The target was a Rap1a immunity protein domain-containing protein from Thalassospira sp.

Target sequence: MKRLLCTILLSLVVLPSANADTGNDLLSMCSDSRDEAQLYCVTYINGIVDGLSIVPNKTFCAPTGVDWRQVRDISIEYINGLPEFRHVLAAILVNSAMTEAFPCQN

Starting minibinder: DKDKDKKKEKLQRKKRRALLLKKLFKRTLDFIEELAEEDPGSSFLNSLAEQYAEQFEDIEEIVKEIQKAQ

In silico complex, binder last:
Amino acid sequence: MKRLLCTILLSLVVLPSANADTGNDLLSMCSDSRDEAQLYCVTYINGIVDGLSIVPNKTFCAPTGVDWRQVRDISIEYINGLPEFRHVLAAILVNSAMTEAFPCQN
Amino acid sequence: DKDKDKKKEKLQRKKRRALLLKKLFKRTLDFIEELAEEDPGSSFLNSLAEQYAEQFEDIEEIVKEIQKAQ
């Protein structure tokens, strides 16, 4: 038990950090014309939005019929408009964009 | 003048967006700090809270500069 816990903790410390993408990283992939980059862009943004949509303290409420192209365009426009914050985590920026576009009603 | 009105509107929108970003970042930081308080032996949570707290100070300064713009 203690040896297994120590091994797990050492693996967490020595594992290469799975760096969460910044706004800069997301914009780089979203502006790249290659199909692989566009797939990454859409999939990453959709994953963020889907994850944030199911948490109890969500801050945005997308209406029925919103699709991934709208979510992508809303996110990219928001991040482009805030160059001073592009080093911030992409998930925070996407959440802010969606909260502005689709605020939840009280 | 429509061009001046559009420029002023874009600046006000940027100011609102910066405040919203700061608010949502602060909520994330507060949540991480709550998790770290519940598990004070977690070096991961303590490091994450410190990292986010440092970034929040940077965000506060950037927001202040944006709010000064005319």

All structures and binding effects here were computed, with none measured experimentally.

## Step 1

Variant Leu20→Lys + Phe25→Met + Gln55→Glu showed a large loss in predicted affinity against the starting design. On the binder's first helix, Leu20 had rested against target Ser96, Thr99 and Glu100, whereas lysine found no lasting partner. Binder Arg17 also lost its backbone hydrogen bond to target Tyr78. Met25 still met target Val88 and Ile92, and position 55, on the second helix, remained marginal. Losing the leucine's packing seemed the likeliest cause, though it was not isolated.

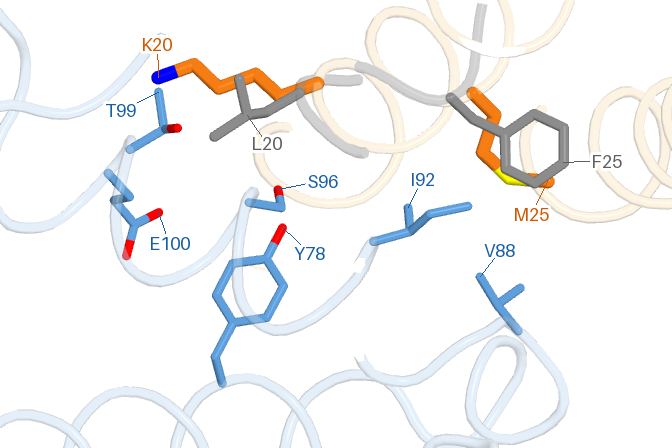
Leu20→Lys and Phe25→Met, with old side chains gray, new ones orange, and target Tyr78, Val88, Ile92, Ser96, Thr99 and Glu100 blue. These views use one predicted model apiece and draw its polar contacts as dashes; the discussion ignores those that don't recur across predictions.

## Step 2

Asp58→His was flagged for a predicted loss of affinity. The second-helix aspartate had hydrogen-bonded to target His87, which the new histidine only grazed. A small hydrogen-bond acceptor probably suited this spot better than a ring.

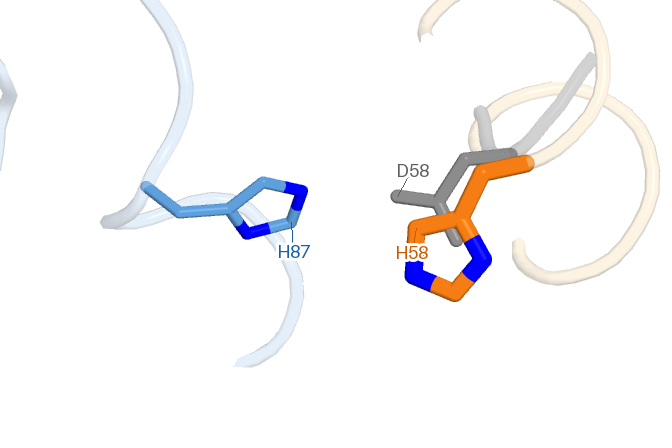
Asp58→His with target His87.

## Step 3

Applied to the starting design, Arg17→Leu strongly disfavored binding in the prediction. The first-helix arginine had formed salt bridges with target Glu77 and Glu100, made the backbone hydrogen bond to Tyr78 and lain against Leu82. Leucine cannot pair with those acids, which may explain why the binder could no longer be placed reliably.

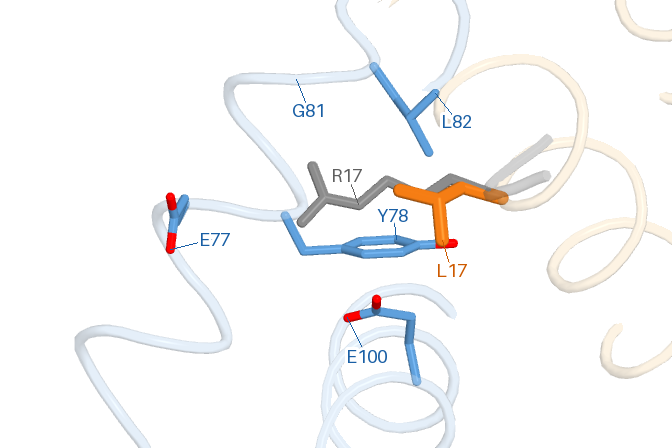
Arg17→Leu with target Glu77, Tyr78, Leu82 and Glu100.

## Step 4

The binder bearing Arg17→Ala + Leu24→Tyr + Thr28→Met was predicted to stick far worse than the starting design. No dependable complex emerged. Removing the arginine's salt bridges was again a plausible cause, but tyrosine might also have crowded target Thr59, Asn95, Ser96 and Thr99, where binder Leu24 had sat.

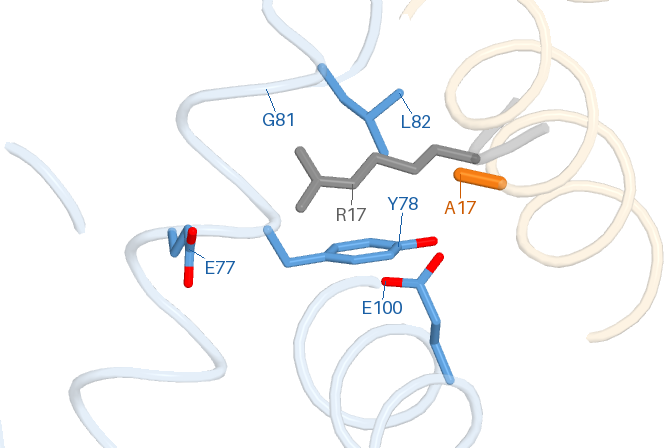
Arg17→Ala with target Glu77, Tyr78, Leu82 and Glu100.

## Step 5

The Thr28→Met variant bound better in the model and became the best design so far. On the first helix, threonine had scarcely reached target Ile92. The longer, nonpolar methionine settled against both Leu89 and Ile92, presumably burying more hydrophobic surface. Its companion edits in step 4 had apparently masked this benefit.

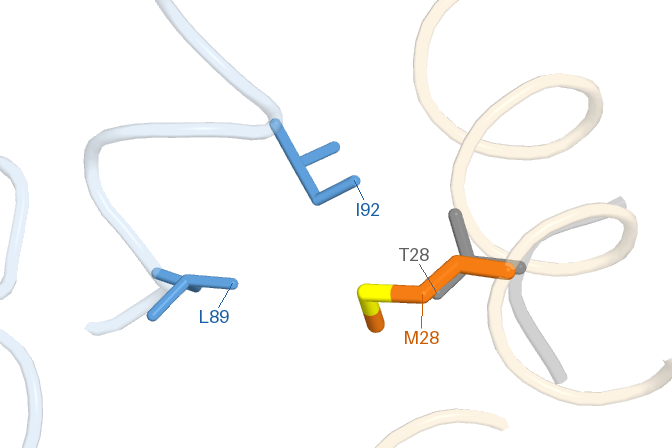
Thr28→Met with target Leu89 and Ile92.

## Step 6

The Leu21→Glu + Phe25→Trp + Gln55→Leu variant's predicted affinity decreased from the best design so far. Binder Leu21 had nestled among target Phe85, Ile92 and Leu93. Glutamate hydrogen-bonded to target Tyr78 and Ser96, perhaps too little repayment for placing a charge in greasy surroundings. Trp25 added target Leu89, Leu55 stayed peripheral, and binder Leu20, Leu24 and Ile59 each lost some packing. No single edit could be blamed.

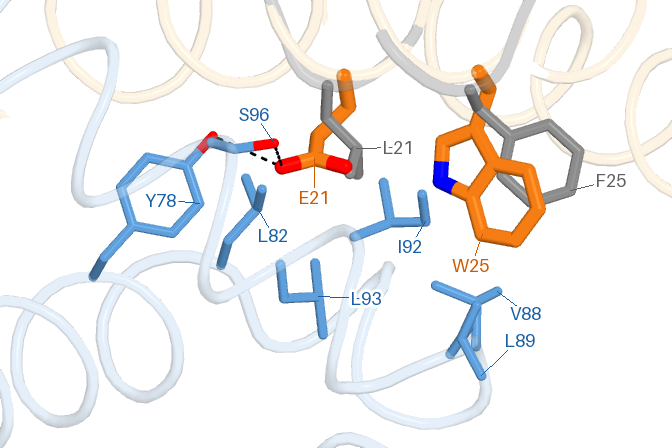
Leu21→Glu and Phe25→Trp with target Tyr78, Val88, Leu89, Ile92, Leu93 and Ser96.

## Step 7

Variant Arg27→His showed essentially no change in computed affinity and was not kept. The first-helix arginine had hydrogen-bonded to the backbone of target Asn57, while histidine made no persistent contact. That bond therefore seemed to contribute little.

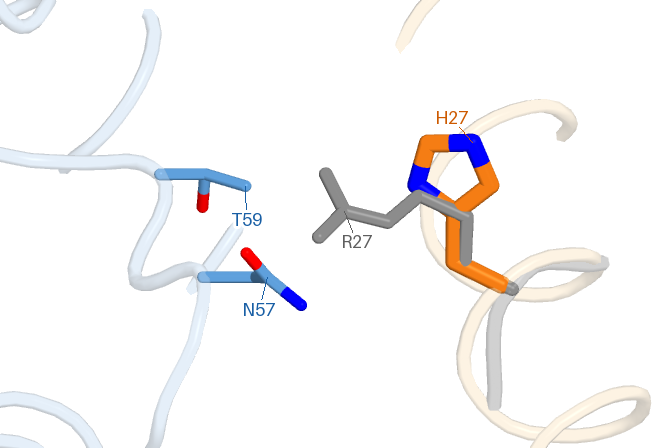
Arg27→His with target Asn57 and Thr59.

## Step 8

Tyr52→Val drew a flag for lower predicted affinity. The second-helix tyrosine had only brushed target Leu89, and valine had no stable contact. So faint a difference did not readily explain the loss.

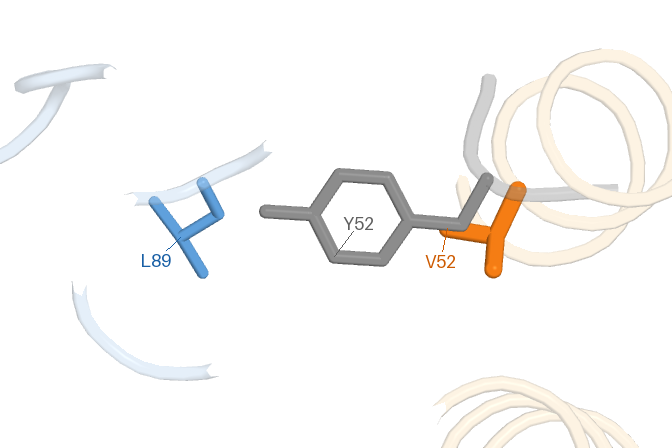
Tyr52→Val with target Leu89.

## Step 9

Applied to the best design so far, Ala18→Val was predicted to be binding-neutral and was not carried forward. Both side chains leaned from the first helix onto target Phe85, and binder Tyr52 gained packing against target Leu89. The site appeared to tolerate a little extra bulk without rewarding it.

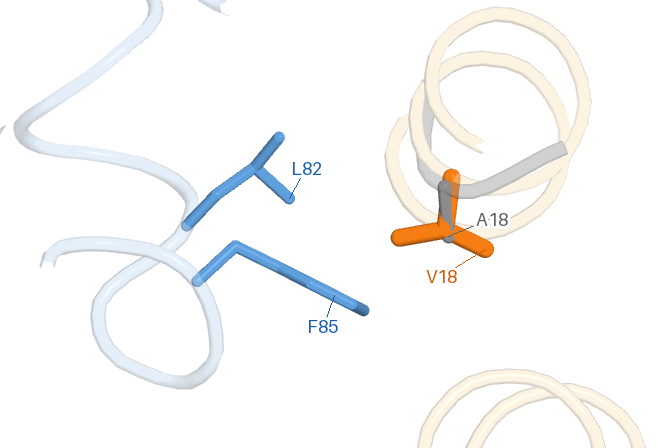
Ala18→Val with target Leu82 and Phe85.

## Step 10

The binder bearing Ala18→Ser + Leu20→Lys + Ala53→Lys was expected to stick far worse than the best design so far. Ser18 still touched target Phe85, and position 53 engaged the target neither before nor after. As in step 1, Lys20 gave up the leucine's packing and binder Arg17 lost its bond to target Tyr78. The repetition pointed to Leu20→Lys without proving it responsible.

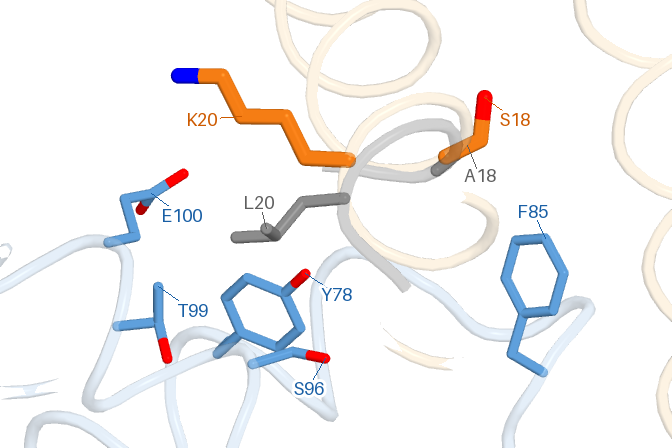
Leu20→Lys and Ala18→Ser with target Tyr78, Phe85, Ser96, Thr99 and Glu100.

## Step 11

The Arg17→Glu + Phe25→Leu + Met28→Leu variant bound far worse in the model, with no trustworthy bound arrangement. Glutamate would have faced target Glu77 and Glu100, probably turning attraction into repulsion. The leucines' effects could not be separated out.

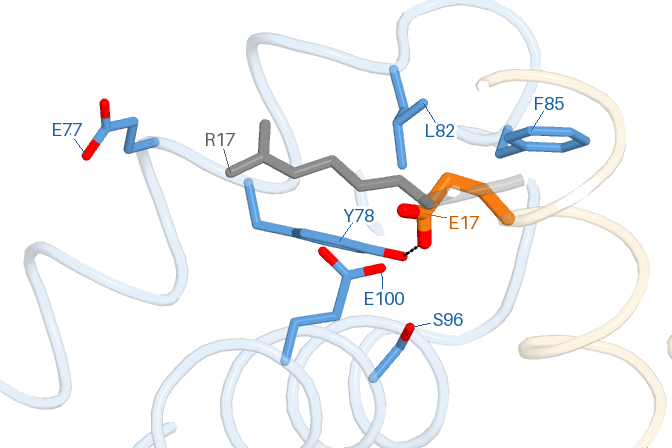
Arg17→Glu with target Glu77, Tyr78, Leu82 and Glu100.

## Step 12

The Ala18→Leu variant's computed affinity decreased sharply, and its placement on the target became uncertain. Alanine and valine had both fitted against target Phe85, so leucine's longer reach likely exceeded the available room.

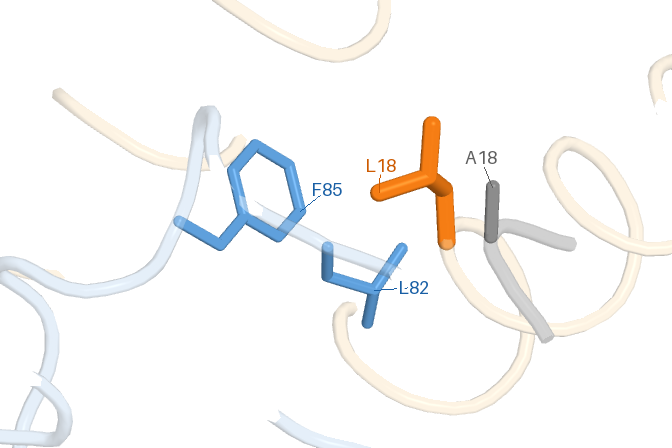
Ala18→Leu with target Leu82 and Phe85.

## Step 13

Variant Leu24→Ile + Arg27→Lys + Asp58→Asn showed a gain in predicted affinity, and all three edits joined Met28 in the best design so far. Ile24 retained target Thr59, Asn95 and Ser96 and recovered Thr99. Lys27 traded the arginine's bond to target Asn57 for packing against Thr59. Asn58 restored the hydrogen bond to target His87, which Asp58 had no longer held in the Met28 design. Any of these could have contributed.

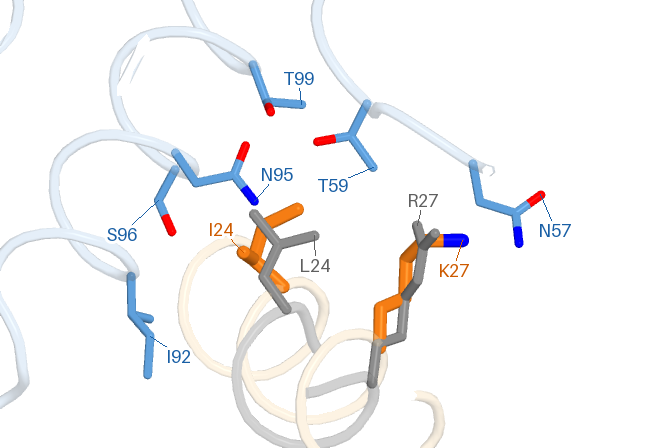
Leu24→Ile and Arg27→Lys with target Asn57, Thr59, Asn95, Ser96 and Thr99.

## Step 14

Phe25→Ala was flagged for a large predicted gain in affinity and was carried forward. The first-helix phenylalanine had covered target Val88 and Ile92, whereas alanine only skimmed Ile92. Meanwhile binder Met28 reached target Ala91 and Asn95, and binder Lys14 gained packing against target Glu84 as binder Ile62 lost it. The ring may have acted as a wedge whose removal let the helix seat better.

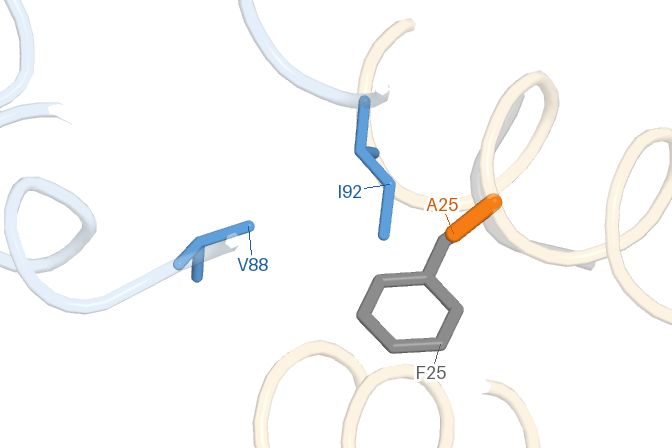
Phe25→Ala with target Val88 and Ile92.

## Step 15

Applied to the best design so far, Ala18→Pro + Phe31→Ala + Tyr52→Phe disfavored modelled binding. Binder Phe31 had lain across target loop residues Val55, Pro56 and Asn57, a contact alanine nearly abolished. Pro18 added target Leu82, but proline tends to distort helices, and binder Lys14 lost its salt bridge to target Glu84. Phe52 preserved the packing against target Leu89 and Ile92, leaving the two first-helix edits as the likelier causes.

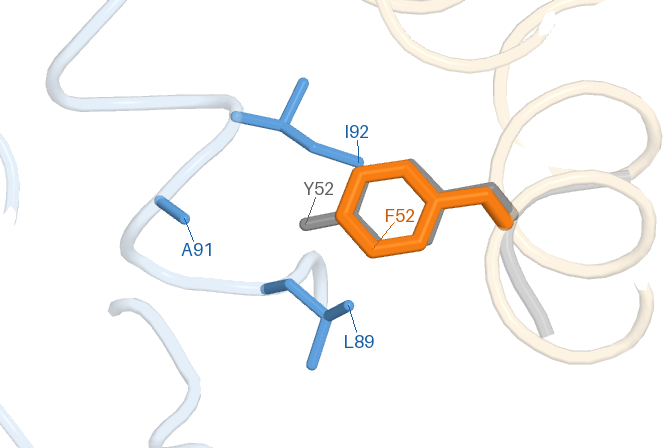
Tyr52→Phe with target Leu89, Ala91 and Ile92.

## Step 16

The binder bearing Leu21→Tyr was predicted to stick far worse than the best design so far. Tyrosine kept the leucine's contacts with target Phe85, Ile92 and Leu93 and even added Val88, so contacts alone did not explain the drop. Its bulk or its hydroxyl may have fitted this nonpolar patch poorly.

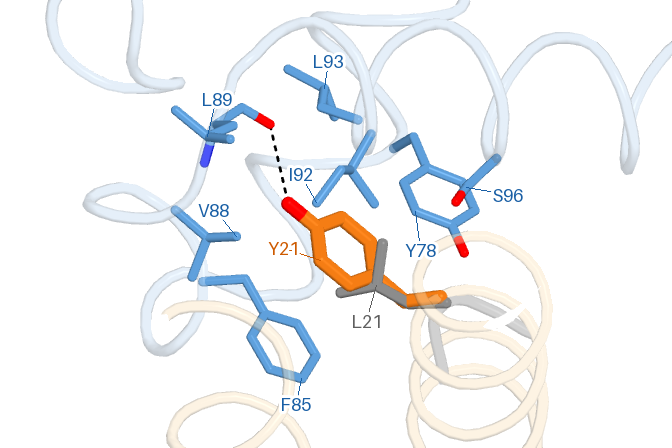
Leu21→Tyr with target Phe85, Val88, Ile92 and Leu93.

## What the predictions favored

The best design overall came from step 14 and carried Leu24→Ile + Phe25→Ala + Arg27→Lys + Thr28→Met + Asp58→Asn. It was predicted to bind far better than the start, with a confidently modelled interface.

Final sequence: DKDKDKKKEKLQRKKRRALLLKKIAKKMLDFIEELAEEDPGSSFLNSLAEQYAEQFENIEEIVKEIQKAQ

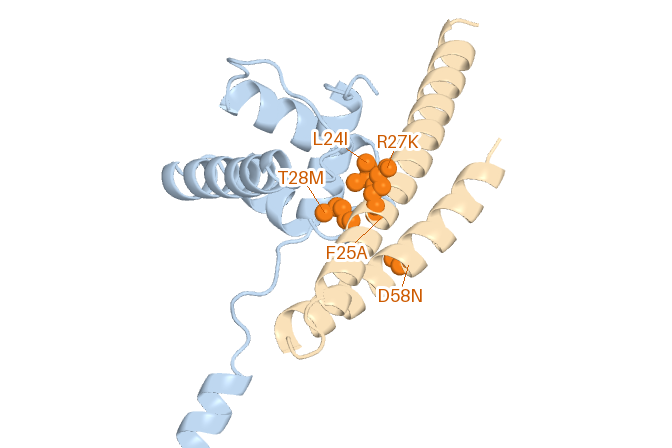
The final complex, with the target pale blue, the binder pale orange and side chains that differ from the start as orange spheres.

On the binder's first helix, the predictions favored arginine at 17 between target Glu77 and Glu100, followed by a nonpolar stripe. That stripe had leucine at 20 and 21, isoleucine at 24 (adopted only in combination) and methionine at 28, long enough to reach target Ile92. Binder Phe31 covered the target loop around Pro56, though it was never changed alone. Small residues suited the positions in between: alanine or valine at 18 against target Phe85, and alanine at 25.

On the second helix, the favored design had an aromatic residue at 52 near target Leu89 and a small hydrogen-bonding partner at 58 for target His87. Binder Ile59, Ile62, Val63 and Ile66, never edited, clustered around target Phe85.

The predictions argued against replacing binder Arg17, against bulky side chains at 18, 21 or 25 and, less directly, against charges at 20 or 21.